# A helical minibinder against a CopY family regulator

The target was a CopY family transcriptional regulator from Acidobacteriota, possibly a single domain of it. The site comprised a largely hydrophobic helical surface, bordered by charged side chains and proline-rich loops.

Target sequence: MRAVREMPPPLELECLKALWSIGQGNVHDVRRVLAGRRDLAYTTVMTLLDRLVRKEAVSRRKVGRSFVYVPVLERDFLRRMAVRQLVDAFFEGSQEELLAYLHGGEEPGEPPVTSPSAEPRLDTALL

Starting 64-residue binder: SEEEEEESELSEEEYAKIERRMIDLLQKFRKYAKEKGLPEMFDLLEELIVELFIKKIEKLLSSS

In silico complex, binder last:
Amino acid sequence: MRAVREMPPPLELECLKALWSIGQGNVHDVRRVLAGRRDLAYTTVMTLLDRLVRKEAVSRRKVGRSFVYVPVLERDFLRRMAVRQLVDAFFEGSQEELLAYLHGGEEPGEPPVTSPSAEPRLDTALL
Amino acid sequence: SEEEEEESELSEEEYAKIERRMIDLLQKFRKYAKEKGLPEMFDLLEELIVELFIKKIEKLLSSS
Repeated sequence: MRAVREMPPPLELECLKALWSIGQGNVHDVRRVLAGRRDLAYTTVMTLLDRLVRKEAVSRRKVGRSFVYVPVLERDFLRRMAVRQLVDAFFEGSQEELLAYLHGGEEPGEPPVTSPSAEPRLDTALL
Repeated sequence: SEEEEEESELSEEEYAKIERRMIDLLQKFRKYAKEKGLPEMFDLLEELIVELFIKKIEKLLSSS
């Protein structure tokens, strides 16, 4: 699975975080969790959750006359994908180098592509 | 390791060093994530780091 196809935008991520904190819930449950920080209309939260369902980040099931939303995309999965990107970009895929850096090892260099250092690569074609 | 080092408690100076390095790295990653069109990658890692840091601070304060 690639970087989860697409990272949810900010409001969708907040809905997903609400679901992570309560395990599962309907639109009202998610809205209640968000109410302390955002005053979103019921239909707005429903639209955000529907977008997450379309992205397969959340699933829903019918319970009685309403839908209960269950997070499919896990926080740790997204965090691992982000760490992997960081390690690939700055430590050439080596998790050990990341840890060594944090404990006082050498600072990571810039990705080789973005640092056209003093390495000679001109004039090689004149041979 | 079988007996990992239980002396993982860090001095104030060691904490500052690790924190500075993590902040420095996160700033580089923020730029990278923005260039990739995925700033949420940075947000998720920042949240994790803050959570872990707060937990360590709480341990230090409660053990004194």

The binder's first helix lay along the target's Leu86, Phe90, Tyr101 and Leu102, and its second faced the target's Arg75 and Arg79. Nothing was measured: all structures and effects on binding were computed. Each variant was made from, and compared with, the best design so far, called the incumbent. All edits were to the binder.

## The acidic loop and its neighbours

The edits p.Glu19Lys, p.Asp24Asn, p.Glu35Arg and p.Leu45Ile boosted predicted affinity. In helix 1, Asp24 had sat near the target's like-charged Glu107, whereas neutral Asn24 hydrogen-bonded to it and to Tyr101. Position 35, previously unengaged, now formed a salt bridge with the target's Glu110. In helix 2, Ile45 exchanged the target's Arg79 for hydrophobic Val83 and Leu86, while Lys19 found no steady partner. Better charge matching and packing plausibly both helped, and all four edits were kept.

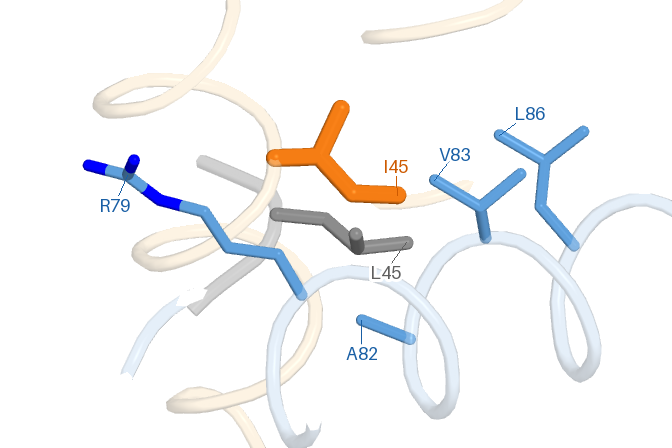
Binder p.Leu45Ile, old side chain gray and new orange, with the target's Arg79, Ala82, Val83 and Leu86 in blue. The close-ups each come from a single predicted structure, whose polar contacts are dashed; some don't hold up in repeat predictions, and the text doesn't count them.

Honestly, the variant with p.Leu26Phe, p.Lys28Tyr and p.Arg35Met looked like a long step backward in the model, which could not place it confidently. Lys28 and Arg35 had paired with the target's Glu107 and Glu110, salt bridges that neither replacement could form. Leu26 had only grazed the target's Leu86.

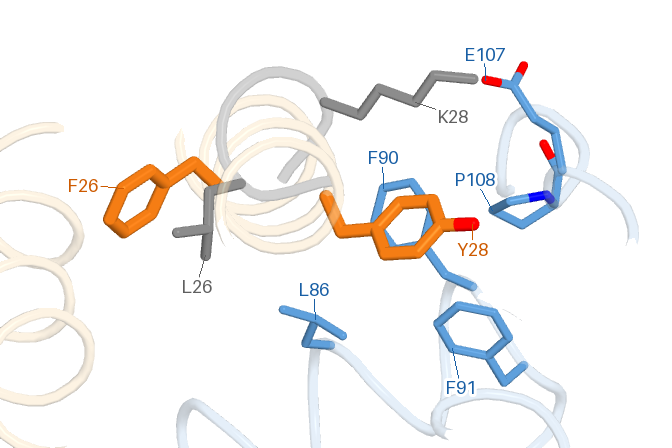
Binder p.Lys28Tyr and p.Leu26Phe, laid onto the earlier pose, near the target's Leu86, Phe90 and Glu107.

Predicted affinity following p.Lys28Glu, p.Lys36Ser, p.Glu47Trp and p.Leu48Lys turned out far lower, with no reliable pose. Repulsion was a plausible cause: the edits put an acid where Lys28 had met the target's Glu107, and a base where Leu48 had lain against its Arg79.

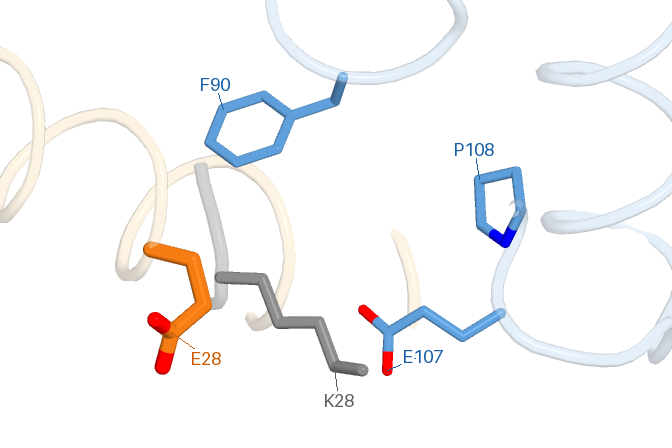
Binder p.Lys28Glu beside the target's Phe90, Glu107 and Pro108.

## The charged margins

The combination p.Ile18Thr, p.Leu26Trp, p.Gly37Ile and p.Glu47Trp severely compromised predicted affinity and left the pose uncertain. Tryptophan could not replace Glu47's salt bridges to the target's Lys17 and Arg75, and threonine offered less hydrophobic surface than Ile18 had to the target's Leu102. Gly37 had made no steady contact, but may have eased the turn between the helices.

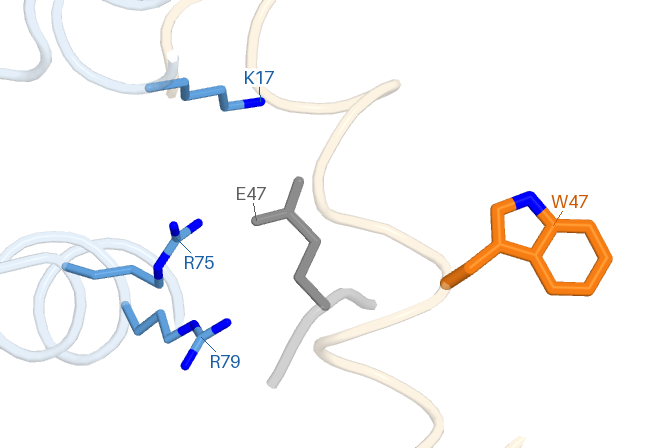
Binder p.Glu47Trp, superposed on the earlier pose, by the target's Lys17, Arg75 and Arg79.

The variant with p.Lys28Met and p.Asp43Glu looked like a wash in the predictions. Met28 gave up the salt bridge to the target's Glu107 but packed against it, Phe90 and Pro108. The longer Glu43 formed a bridge to the target's Lys17, which Asp43 had scarcely reached. Gains and losses may have cancelled, and the incumbent stayed.

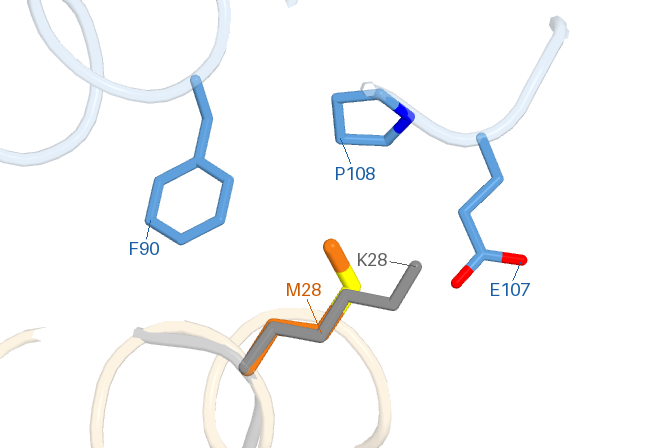
Binder p.Lys28Met with the target's Phe90, Glu107 and Pro108.

Modelled affinity after p.Leu26Tyr, p.Lys28Phe, p.Leu44Lys and p.Glu47Trp was much lower, and no dependable pose emerged. Leu44 had rested on the target's Met7, Leu78 and Arg79. Making it basic while removing the acid at 47 probably suited that positively charged region poorly.

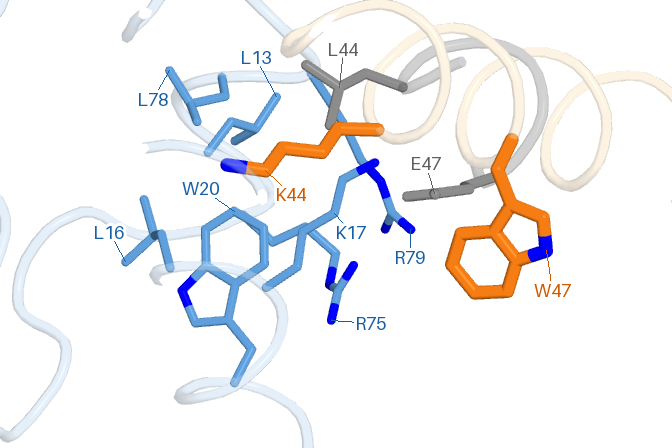
Binder p.Leu44Lys and p.Glu47Trp, laid onto the earlier pose, near the target's Lys17, Arg75, Leu78 and Arg79.

The edits p.Met22Arg, p.Asn24Ser and p.Glu40Ile sharply reduced expected affinity. The shorter Ser24 lost Asn24's hydrogen bonds to the target's Tyr101 and Glu107, and Arg22, like the methionine before it, only brushed the target's Leu102. Ile40 traded the target's Pro10 for Lys17, and binder Glu51 lost its bridge to Arg79. The lost polar contacts may have accounted for the decline.

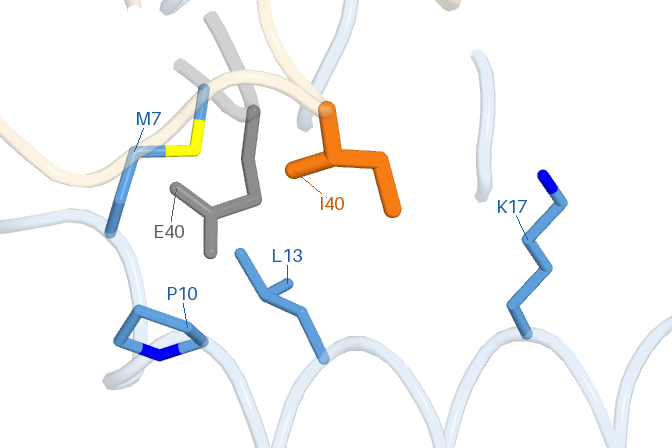
Binder p.Glu40Ile among the target's Met7, Pro10, Leu13 and Lys17.

## The hydrophobic centre

The variant with p.Leu25Trp, p.Phe29Val, p.Met41Thr and p.Ile45Phe looked like a major setback in the model and had no trustworthy pose. Binder Leu25, Phe29 and Ile45 had all converged on the target's Leu86. Enlarging two and shrinking the third probably spoiled their fit.

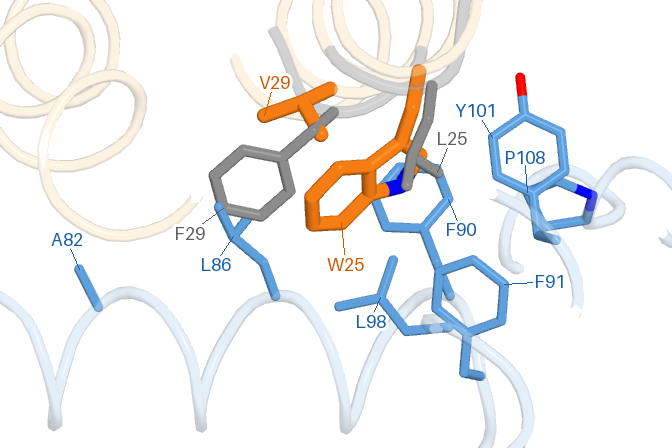
Binder p.Leu25Trp and p.Phe29Val with the target's Leu86, Phe90, Phe91 and Tyr101.

Predicted affinity following p.Leu25Tyr, p.Leu48Val and p.Glu51Gln turned out far lower, again without a credible pose. Tyrosine may have been too bulky for Leu25's place among the target's Leu86, Phe90, Phe91 and Tyr101. The other edits shortened one partner of the target's Arg79 and neutralized another.

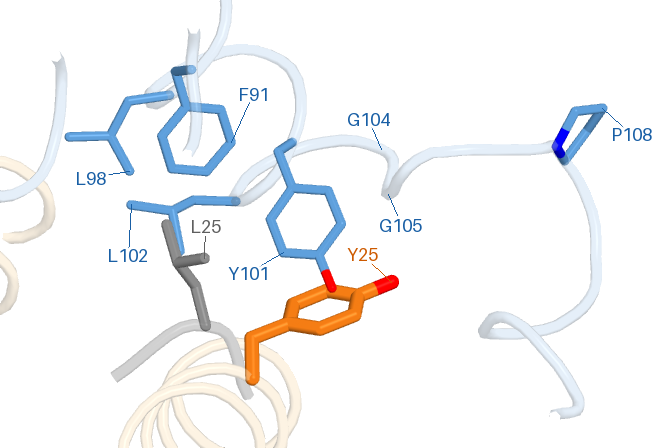
Binder p.Leu25Tyr near the target's Phe91, Leu98, Tyr101 and Leu102.

## The second helix and the rim

The edits p.Glu9Gly, p.Glu47Asp, p.Leu52Phe and p.Lys56Leu raised predicted affinity, and the pose shifted. Positions 52 and 56 had lacked steady contacts, but Phe52 now lay against the target's Arg79 and Val83, and Leu56 against its Leu99. Asp47 preserved the bridges to the target's Lys17 and Arg75, while position 9 remained unengaged. The wider hydrophobic contact was the likeliest benefit, and this variant became the incumbent.

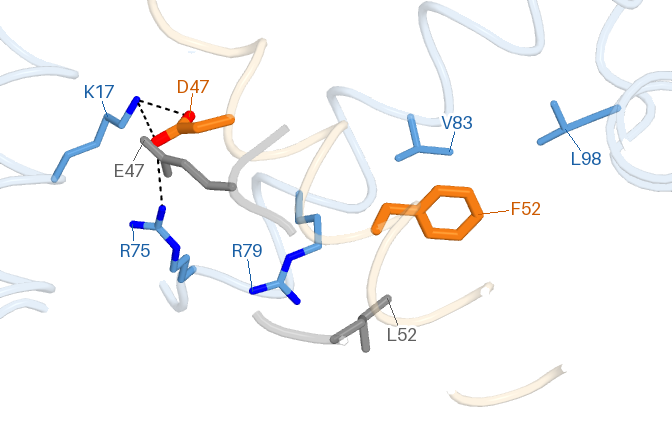
Binder p.Glu47Asp and p.Leu52Phe with the target's Lys17, Arg75, Arg79 and Val83.

The pairing of p.Lys28Met with p.Lys31Arg looked like an improvement in the model, and was carried forward. Met28 again swapped a salt bridge for packing that extended to the target's Pro108. Arg31 just reached the target's Glu110, though binder Asn24 lost its hydrogen bond to Glu107. Since Met28 had earlier brought no net gain, its value may have depended on the accompanying edits or the shifted pose.

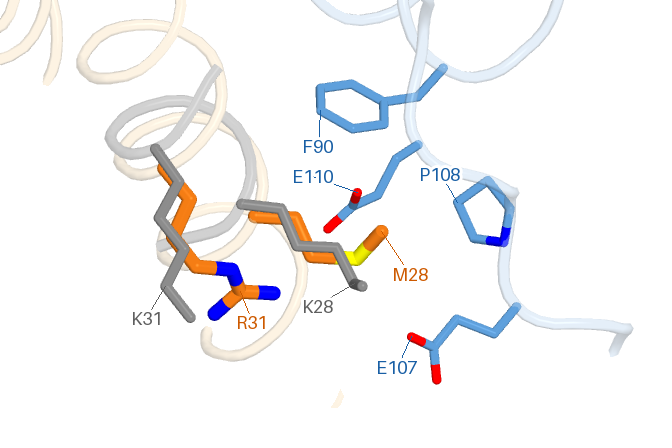
Binder p.Lys28Met and p.Lys31Arg by the target's Phe90, Glu107, Pro108 and Glu110.

Computed affinity following p.Tyr32His, p.Leu38Ile, p.Glu40Gln and p.Ile45Val turned out lower. The smaller His32 and Val45 lost the target's Val113 and Met7, respectively, and position 38 still had no steady partner. Gln40 gained contacts along the target's N-terminal segment but surrendered a salt bridge to its Arg38. The additions apparently did not cover the losses.

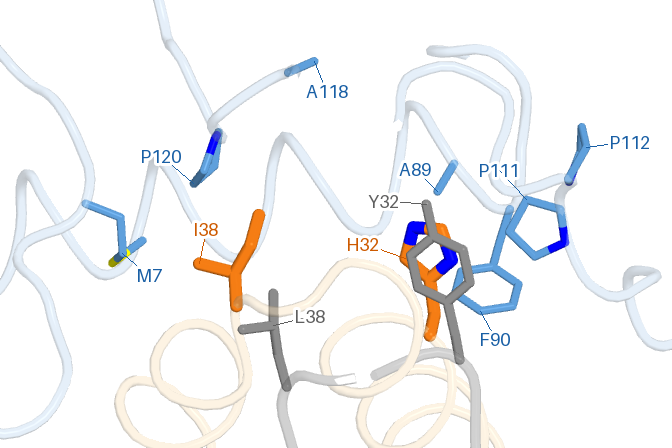
Binder p.Tyr32His and p.Leu38Ile with the target's Met7, Ala89, Phe90 and Pro111.

## The aromatic cluster and its flank

The edits p.Leu25Pro, p.Met28Leu, p.Arg35Lys and p.Lys55Pro badly compromised predicted affinity, leaving no convincing pose. Proline lacks the backbone amide hydrogen that a helix needs, and one was placed in each helix. At position 25, it may have distorted the very turn that met the target's aromatic cluster.

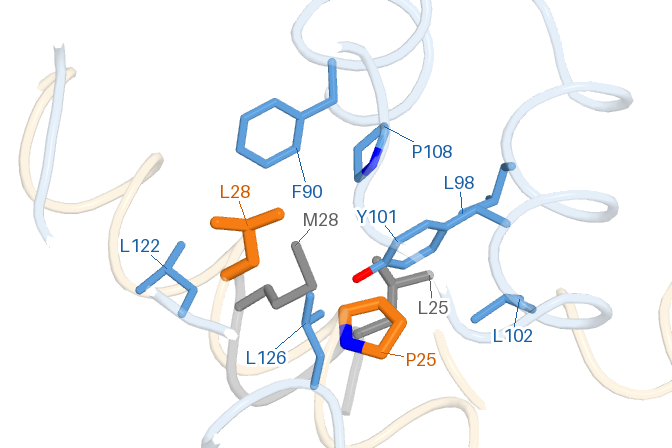
Binder p.Leu25Pro and p.Met28Leu near the target's Phe90, Tyr101 and Pro108.

The variant with p.Leu25Ile, p.Ala33Met and p.Glu58Lys looked like a step forward in the predictions and replaced the incumbent. Ile25 retained leucine's partners and added the target's Pro108, suggesting that a new shape of the same size fitted well. Binder Asn24 regained its hydrogen bond to Glu107. Met33 merely skimmed the target's Gln85, and Lys58 made no steady contact.

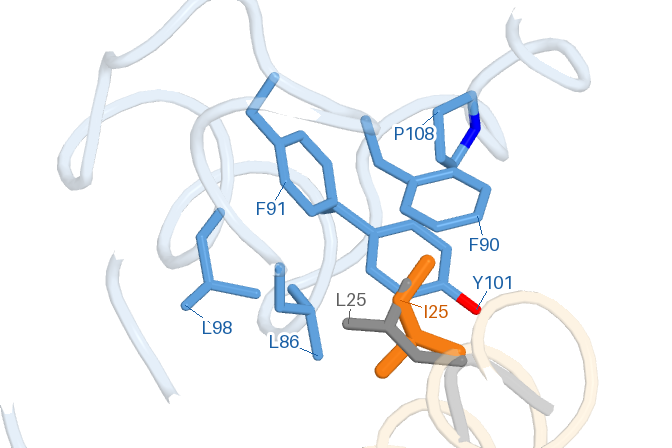
Binder p.Leu25Ile among the target's Leu86, Phe90, Phe91, Tyr101 and Pro108.

Predicted affinity following p.Arg21Asn, p.Met22Tyr, p.Phe29His and p.Glu40Asp was far lower, and the pose moved. Asn21 still hydrogen-bonded to the target's backbone but no longer packed against its Gly104. Tyr22 largely lost the target's Leu102, and the more polar His29 lost its Gln85. The shorter Asp40 reached neither Pro10 nor Arg38 on the target, so the interface seemed to loosen at several points.

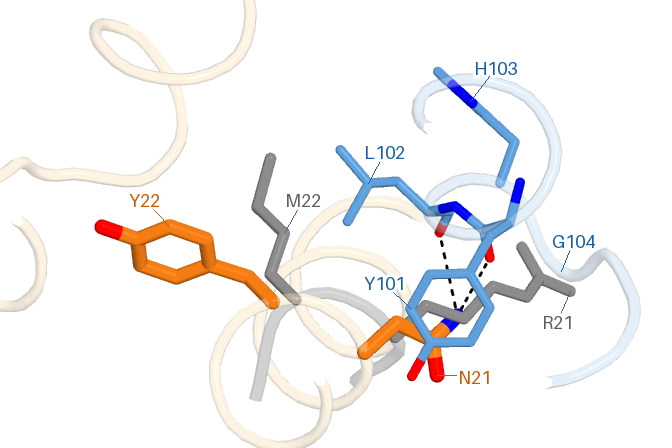
Binder p.Arg21Asn and p.Met22Tyr beside the target's Tyr101, Leu102, His103 and Gly104.

## The arginine pair

The edits p.Leu48Lys and p.Glu51Thr greatly weakened predicted affinity. Leu48 had nestled among the target's Arg75, Leu78, Arg79 and Ala82, while Glu51 had bridged both arginines. Lys48 made only glancing contact with Arg79, and Thr51 made no steady contact. The arginines thus lost a partner for their charged tips and another for their hydrocarbon stems, which probably explained the drop.

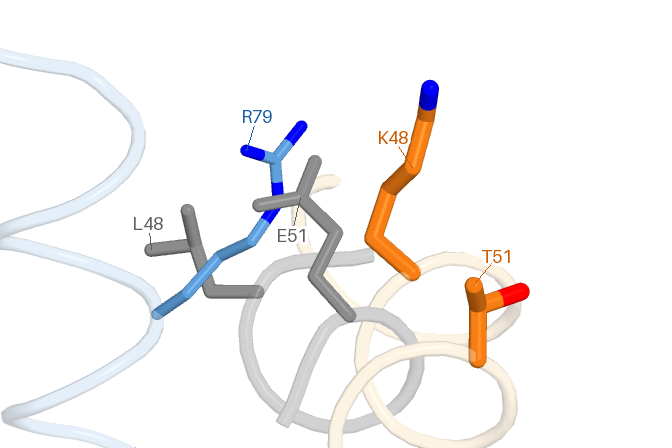
Binder p.Leu48Lys and p.Glu51Thr by the target's Arg79, with the old binder laid onto the new pose.

## The whole interface

The best design was the variant that introduced p.Leu25Ile, p.Ala33Met and p.Glu58Lys, inheriting the edits retained before it. It was predicted to bind far better than the starting design, with a confidently modelled interface.

Final sequence: SEEEEEESGLSEEEYAKIKRRMINILQMFRRYMKRKGLPEMFDLIEDLIVEFFIKLIKKLLSSS

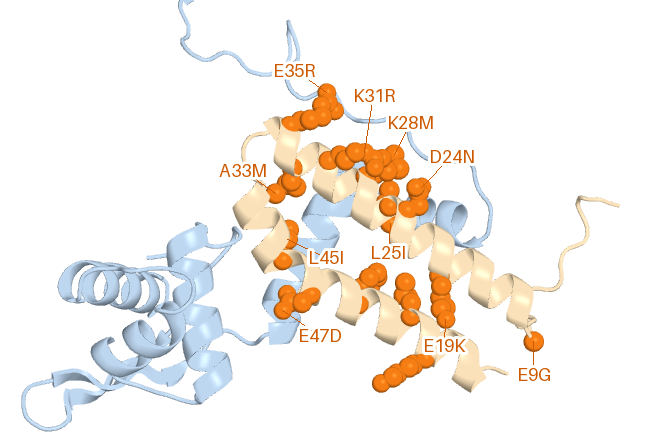
The final complex, with the target pale blue, the binder pale orange and side chains differing from the start as orange spheres.

Because edits always came in groups, the preferences at single positions remained inferences. The predictions favored a hydrophobic centre, with isoleucine or leucine at binder position 25 and Phe29, Met28 and Tyr32 around the target's Phe90. Binder Ile45, Leu48, Phe52 and Leu56 continued that surface along helix 2, while Ile18, Arg21 and Met22 covered the target's Leu102.

At the margins, they favored acids at binder positions 40, 47 and 51, facing the target's Arg38, Lys17, Arg75 and Arg79. The target's acidic loop was best met by neutral, hydrogen-bonding Asn24 at Glu107 and by arginines at 31 and 35 at Glu110. They argued against aromatics at binder positions 25 and 26, tryptophan at 47, lysine at 44 or 48, loss of the acid at 51, and proline within either helix.